User: The target is NinB protein: MEAEFLFHETTKDAAWQHLKEALATNKPHRVIIKPWKSTRSLSQNATFHMWCGEISKYLCDNGSKFTPETVKEMLKHTFLGYEVTEMIDATTQHTERVRTMRKTSKLDAGEMFHFMGQVERWATGIGCFVTIPENSEYMKLKREQDA

The starting design is a 94-residue minibinder: GKSQKELVEEAASIVKKALKKNKDNFKALTKVAKDEKYVKELEKLVKKMSSKSYEKLKKELKKYVKNSKAGMIFLFDLFYKLDFAKIKADNDDQ

The two are predicted to dock like this:
Amino acid sequence: MEAEFLFHETTKDAAWQHLKEALATNKPHRVIIKPWKSTRSLSQNATFHMWCGEISKYLCDNGSKFTPETVKEMLKHTFLGYEVTEMIDATTQHTERVRTMRKTSKLDAGEMFHFMGQVERWATGIGCFVTIPENSEYMKLKREQDA
Amino acid sequence: GKSQKELVEEAASIVKKALKKNKDNFKALTKVAKDEKYVKELEKLVKKMSSKSYEKLKKELKKYVKNSKAGMIFLFDLFYKLDFAKIKADNDDQ
Repeated sequence: MEAEFLFHETTKDAAWQHLKEALATNKPHRVIIKPWKSTRSLSQNATFHMWCGEISKYLCDNGSKFTPETVKEMLKHTFLGYEVTEMIDATTQHTERVRTMRKTSKLDAGEMFHFMGQVERWATGIGCFVTIPENSEYMKLKREQDA
Repeated sequence: GKSQKELVEEAASIVKKALKKNKDNFKALTKVAKDEKYVKELEKLVKKMSSKSYEKLKKELKKYVKNSKAGMIFLFDLFYKLDFAKIKADNDDQ
């Protein structure tokens, strides 16, 4: 089972979680850490998580205390929304319709770009100018849209 | 009971009063949004609204705070809470 993550201050917790899961299998795993090469773009998800940190700091500096995780959940609630799934309750064996928040990891690149665009515009509207890294997929797609 | 129009007008009035009283005051508006009694009063109204009426309320309030950073943040926080109350009410009714 192979996994790859950008190992960065804003993404490190996801990497730790995967390492914990690998240990729980009681099977040996190979862990390979490579320097980030300039030819690899920063993913949309990595950029979005960085924005959640920036927005959190901005809000806190202005007296509105929100953690980056709370910002992420609120933005996903506001701009991404929910999907309805049918599940069988193991206790009752009845089918239930459950609303679950949509996951950014399941969005295609176009959907993610649209969602991030809404976040960027909202942040600008409150005076928070999020960082768009030159080597990010979001920047690449933005240039393509403008071309 | 109250008509959908009356529900929207009452909820809008409650929110606009807080925005006017605490104009451009981030700290004060954050405190209002975290006031459980204030939020519960609005939840009672929102739970009785149709989805169309609730969306109308949100649109009206967003327009009201169009040029206010503190107001936009206040609504972001408040709508997060009211949205959950509306979702729960819709689920319970169905």

Where do they meet?

Advisor: The binder rests mainly its fifth helix on a largely helical face of NinB. Binder Lys69, Met72 and Ile73 gather around target Ile126, and binder Phe76 lies against target Met74, Leu75 and Trp122. Farther along, binder Tyr80 and Asp83 meet target His77, and binder Ile87 reaches target Arg99 on a strand. From the second helix, binder Phe26 and Thr30 touch target Asn62 and Ser64, respectively.

All structures and outcomes here are computed by a model, not measured in an assay. Each trial is compared with the running best, initially the starting design.

User: What does the binder swap Phe76→Tyr do?

Advisor: It is expected to reduce affinity, so Phe76 stays. The original ring sits among target Met74, Leu75 and Trp122, while the variant has no reliable predicted placement. Tyrosine adds only a hydroxyl, which may be costly to bury among such nonpolar neighbours.

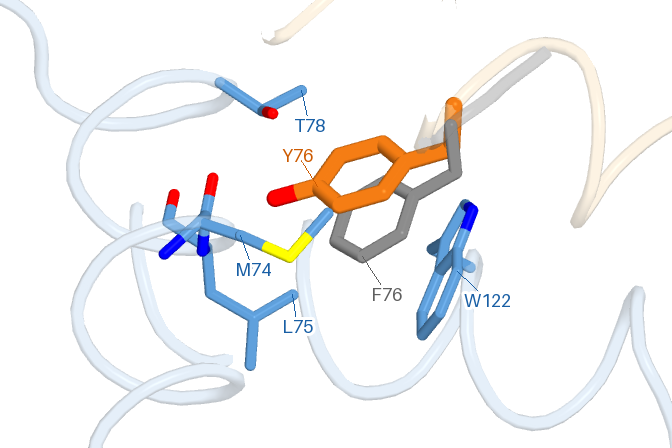
Phe76→Tyr laid onto the earlier pose, with the old side chain gray, the new one orange, and target Met74, Leu75, Thr78 and Trp122 blue. Only one of the repeated predictions is pictured each time, with dashes for its possible hydrogen bonds; the text goes by what most predictions agree on, which may be fewer bonds.

User: And Phe76→Ser?

Advisor: This scores below the running best, and the model cannot place it with confidence. Serine is short and polar, so it probably leaves the target's hydrophobic patch around Leu75 and Trp122 uncovered.

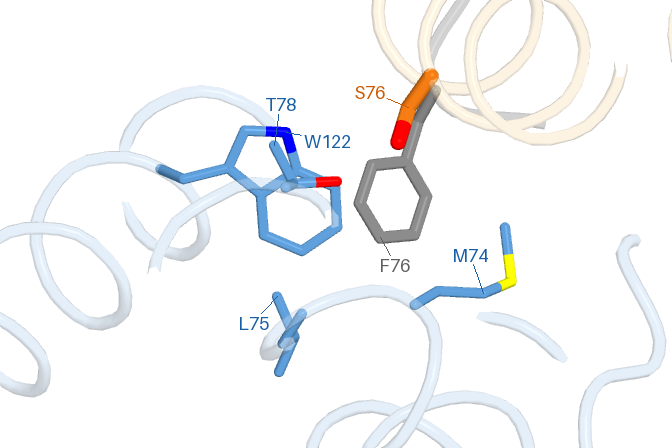
Phe76→Ser laid onto the earlier pose, beside target Met74, Leu75, Thr78 and Trp122.

User: What about Phe84→Lys, two turns along the helix?

Advisor: The predicted effect is positive, and Lys84 joins the running best. Phenylalanine only grazes target His77 and Tyr82. Lysine still brushes His77, and binder Ile87 gains packing against target Tyr82. A flexible, charged side chain plausibly suits this edge of the interface better than a ring with little to cover.

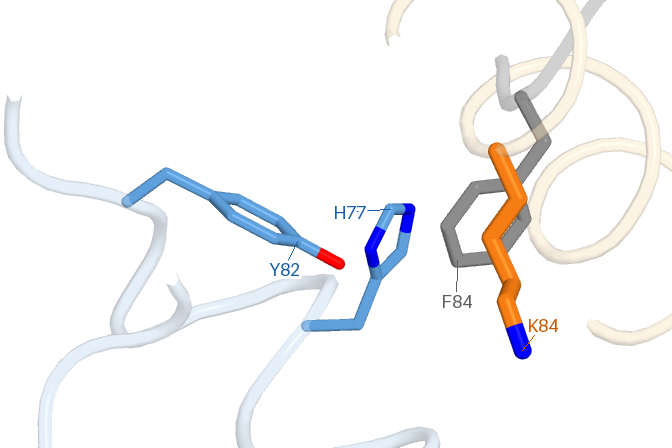
Phe84→Lys beside target His77 and Tyr82.

User: How does Asp77→Gln fare on the same helix?

Advisor: It scores about level with the running best and is not kept. Either side chain rests against target Phe66 in a loop, suggesting that the negative charge is dispensable. Binder Phe76 loses a contact it has with target Thr78 in the running best, at no evident cost.

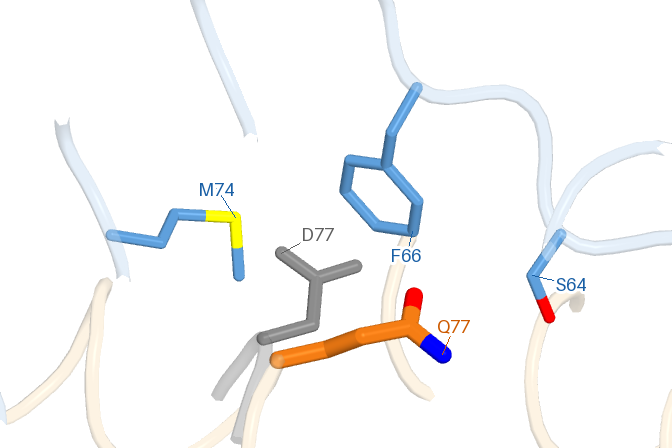
Asp77→Gln with target Ser64, Phe66 and Met74.

User: What if Tyr80→Ile and Asp83→Glu come together?

Advisor: The pair is expected to hurt badly and is dropped. In the running best, binder Tyr80 lies against target Met74 and His77, and binder Asp83 hydrogen-bonds to that histidine. The variant's placement is too uncertain to give new contacts, and this trial alone cannot divide the blame.

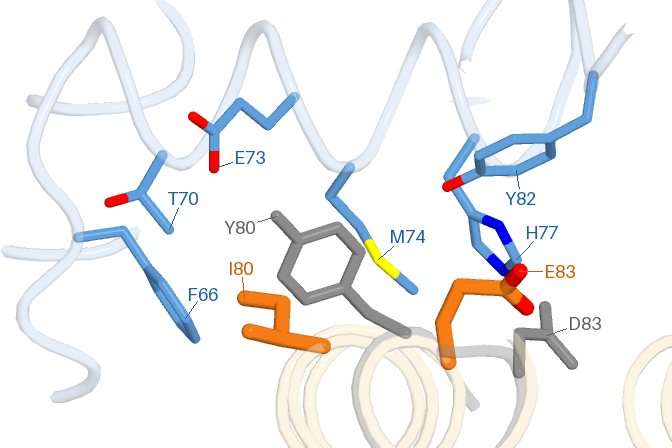
Tyr80→Ile and Asp83→Glu near target Glu73, Met74, His77 and Tyr82.

User: And Tyr80→Leu alone?

Advisor: By the model, this variant is less likely to bind, and no dependable pose emerges. Leucine is hydrophobic, but its branched shape may be a poor substitute for a flat ring across target Met74 and His77. Tyr80 stays.

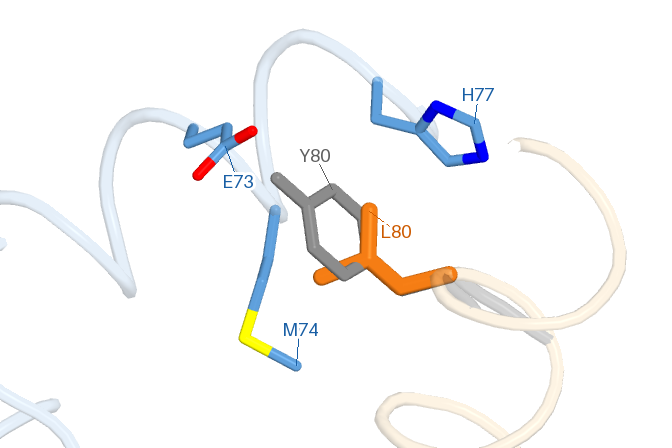
Tyr80→Leu beside target Glu73, Met74 and His77.

User: What happens with Phe76→Asn plus Asp83→Leu?

Advisor: The predicted effect is strongly negative, so neither is kept. One swap puts a polar amide where the ring meets target Met74, Leu75, Thr78 and Trp122. The other removes the group that hydrogen-bonds to target His77. Either could matter, and the model offers no trustworthy arrangement to inspect.

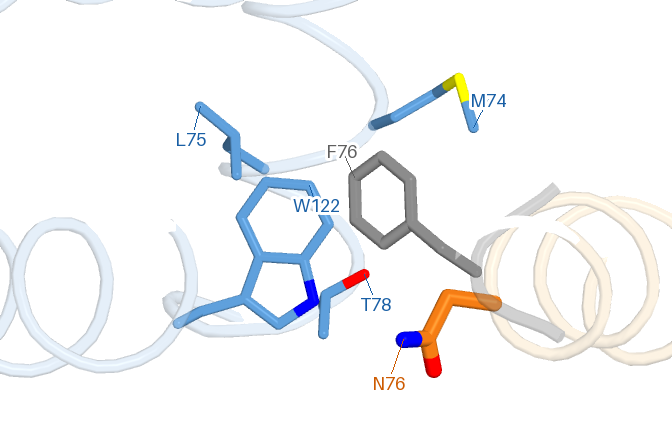
Phe76→Asn laid onto the earlier pose, among target Met74, Leu75, Thr78 and Trp122.

User: How about Tyr80→Phe with Lys84→Leu?

Advisor: Together they score below the running best and are set aside. Phenylalanine keeps the packing on target Met74 and His77, while leucine skims target His77 and Tyr82 where lysine skims only the histidine. These contacts don't explain the drop. It could reflect the missing hydroxyl, a greasy residue at the edge, or both.

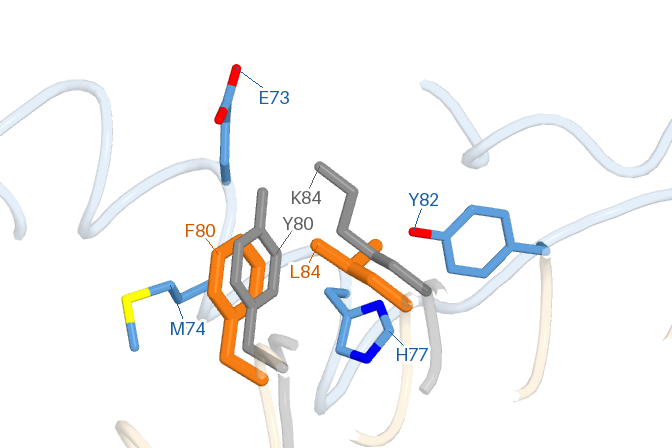
Tyr80→Phe and Lys84→Leu with target Glu73, Met74, His77 and Tyr82.

User: What does Tyr80→Ile do by itself?

Advisor: It is expected to reduce affinity, so tyrosine remains. Isoleucine still reaches target Met74 and His77, but perhaps fits them less closely. The loss is smaller than when Asp83→Glu accompanies it, which suggests that the glutamate adds a cost in that pair.

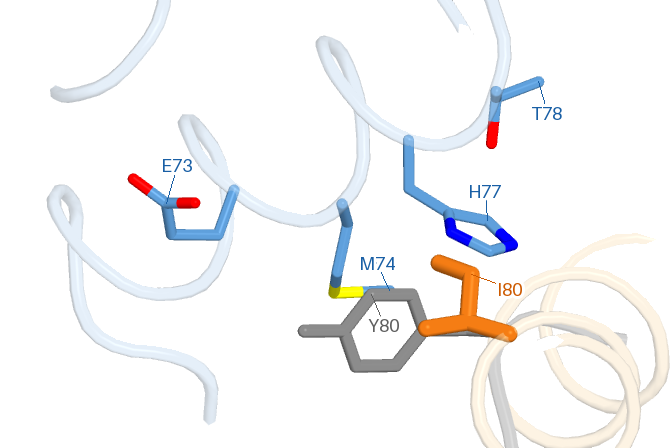
Tyr80→Ile beside target Glu73, Met74, His77 and Thr78.

User: On the binder's second helix, what about Phe26→Thr?

Advisor: The predicted effect is neutral, and the running best stands. The ring leans on target Asn62, whereas threonine makes only glancing contact with target Asn62 and Ser64. Binder Phe76 also slips off target Thr78. The large ring at binder position 26 seems to contribute little.

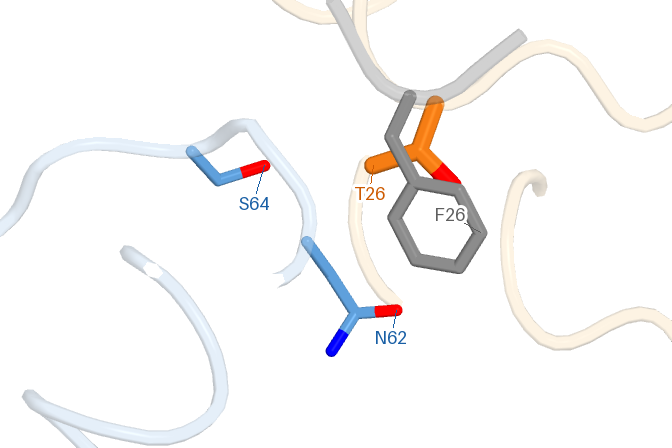
Phe26→Thr near target Asn62 and Ser64.

User: And Phe26→Tyr?

Advisor: It is about as likely to bind, by the model, and is not adopted. Tyrosine meets target Asn62 as phenylalanine does, and binder Phe76 again loses target Thr78. An added hydroxyl is tolerated here, unlike at binder position 76, perhaps because these surroundings are polar.

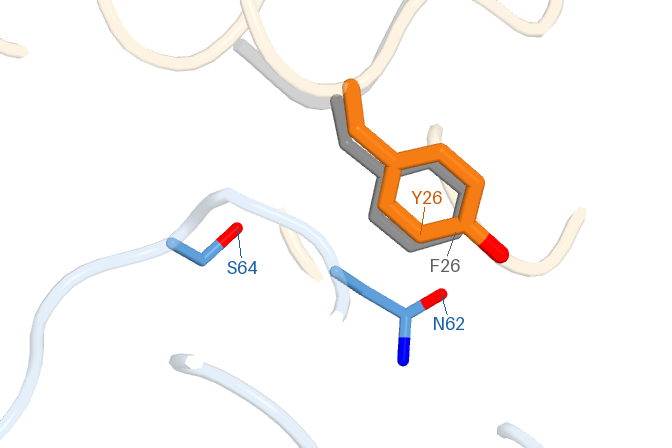
Phe26→Tyr near target Asn62 and Ser64.

User: What comes of Lys84→Trp?

Advisor: This swap is expected to hurt, so Lys84 stays. Lysine has only a light contact with target His77, and the tryptophan variant cannot be positioned reliably. Along with the phenylalanine and leucine results, this suggests that bulky hydrophobic residues suit this edge poorly.

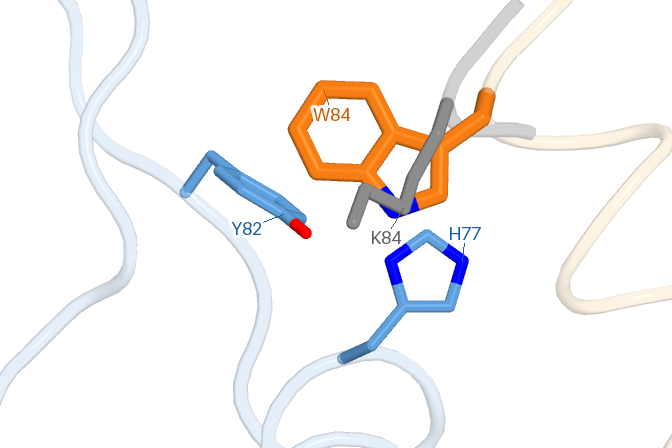
Lys84→Trp beside target His77 and Tyr82.

User: What about Asp83→Gly?

Advisor: It is expected to enhance affinity greatly, and it enters the running best. Aspartate's hydrogen bond and packing with target His77 give way to a faint touch, and binder Phe76 loses target Thr78. In exchange, the backbone of binder Phe79 hydrogen-bonds to target His77, while binder Asn91 settles against target Val98 and hydrogen-bonds to the backbone of target Arg99.

Glycine usually destabilizes a helix, but removing the side chain may let this one sit closer to the target. A residue can make a hydrogen bond and still obstruct a better fit.

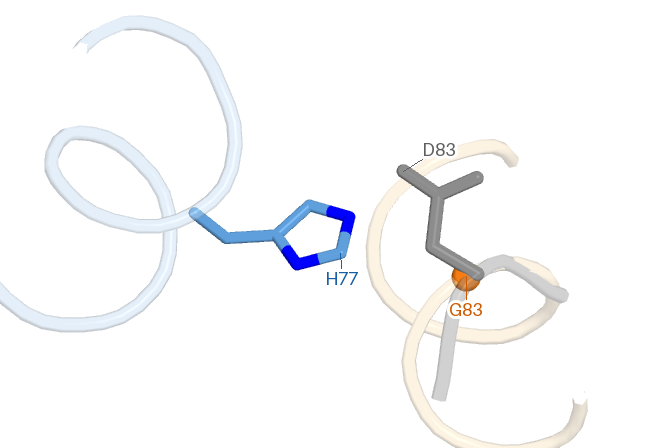
Asp83→Gly next to target His77.

User: With Gly83 in place, how does Phe76→Ala fare?

Advisor: It scores far below the running best and is discarded. Alanine keeps target Met74 but no longer reaches Leu75 or Trp122. Since alanine is nonpolar and favors helices, the likely cause is the lost bulk over this patch.

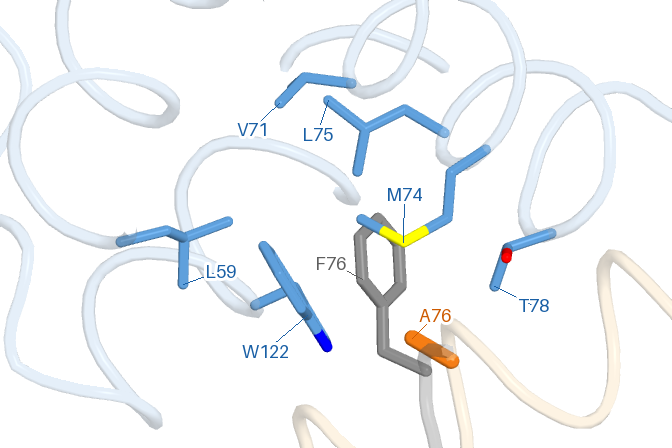
Phe76→Ala among target Leu59, Val71, Met74, Leu75, Thr78 and Trp122.

User: And Gly83→Gln?

Advisor: The model makes this variant much less likely to bind, so Gly83 stays. Glutamine presses on target His77 and Tyr82, where glycine hardly meets the histidine. The extra contact may hold the helix away from the target, consistent with this position needing clearance.

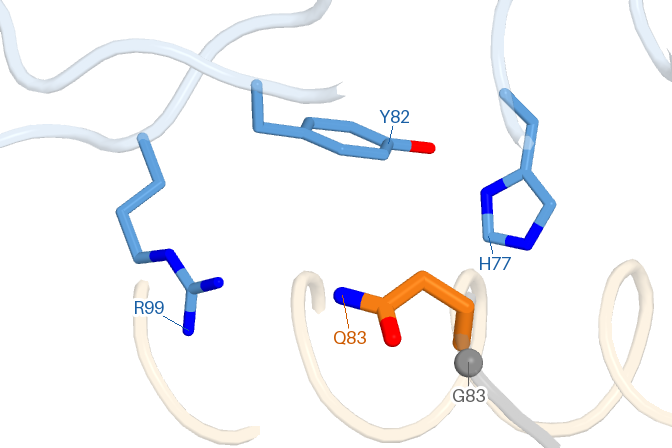
Gly83→Gln with target His77, Tyr82 and Arg99.

User: What do Phe26→Val and Met72→Asn do together?

Advisor: They are expected to help, and both are carried forward. Valine keeps the contact with target Asn62. On the fifth helix, methionine's packing against target Gly125 and Ile126 becomes asparagine's light touch on target Trp122 and Ile126. Meanwhile, binder Thr30 gains packing on target Ser64, and binder Lys69 gains a hydrogen bond to target Asn62. Smaller side chains may let these neighbours settle in, but neither swap can be credited alone.

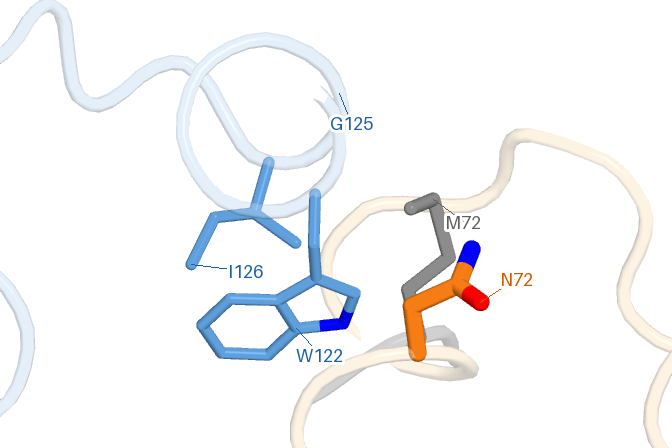
Met72→Asn beside target Trp122, Gly125 and Ile126.

User: Toward the end of the fifth helix, what about Ile87→Asp?

Advisor: It is expected to reduce affinity sharply, and Ile87 is retained. Isoleucine lies against target Tyr82 and Arg99. Aspartate still touches the tyrosine, hydrogen-bonds to it and forms a salt bridge with the arginine. However, binder Phe79 loses its backbone bond to target His77, and binder Asn91 comes off target Val98. The new polar contacts may not repay those losses and the cost of stripping water from a charge.

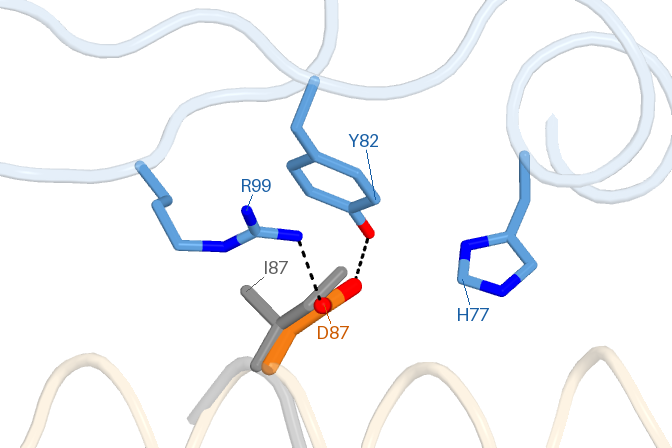
Ile87→Asp with target His77, Tyr82 and Arg99.

User: And Asp90→Lys, one turn farther?

Advisor: The prediction is essentially unchanged, so Asp90 stays. Both side chains touch target Arg99, but the swap replaces a salt bridge with two nearby positive charges. The contacts don't explain why this is tolerated, though surrounding water might weaken both the attraction and the repulsion.

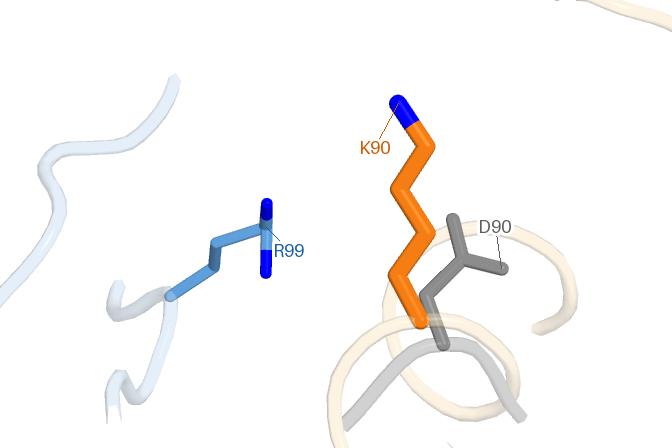
Asp90→Lys next to target Arg99.

User: Which design ranks highest overall?

Advisor: The one carrying Phe26→Val, Met72→Asn, Asp83→Gly and Phe84→Lys. It scores far above the start, and its interface is predicted with confidence.

Its sequence is: GKSQKELVEEAASIVKKALKKNKDNVKALTKVAKDEKYVKELEKLVKKMSSKSYEKLKKELKKYVKNSKAGNIFLFDLFYKLGKAKIKADNDDQ

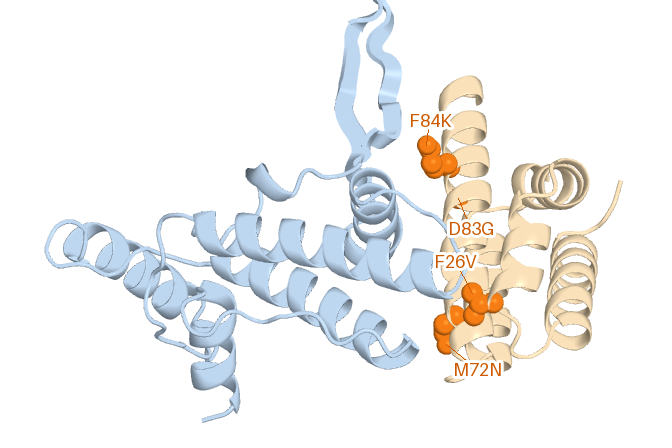
The whole final complex, with the target pale blue, the binder pale orange and the side chains that differ from the start as orange spheres.

User: So what does this target want from a binder?

Advisor: The predictions favor a closely seated helix with well-fitted hydrophobic side chains. At binder position 76 they favor phenylalanine against target Met74, Leu75 and Trp122, over smaller or more polar residues. At binder position 80 they favor tyrosine over leucine or isoleucine, lying across target Glu73, Met74 and His77. At binder position 87, isoleucine against target Tyr82 and Arg99 does far better than aspartate, despite the salt bridge on offer.

They also favor room near target His77. Glycine at binder position 83 comes with hydrogen bonds from binder Phe79 and Asn91, so larger residues there are best avoided, as are bulky hydrophobic replacements for binder Lys84. Binder Val26 and Asn72 are favored as a pair, while the charges at binder positions 77 and 90 appear to matter little. The modelled priority is to keep binder Phe76, Tyr80 and Ile87 in contact and leave position 83 free of a side chain.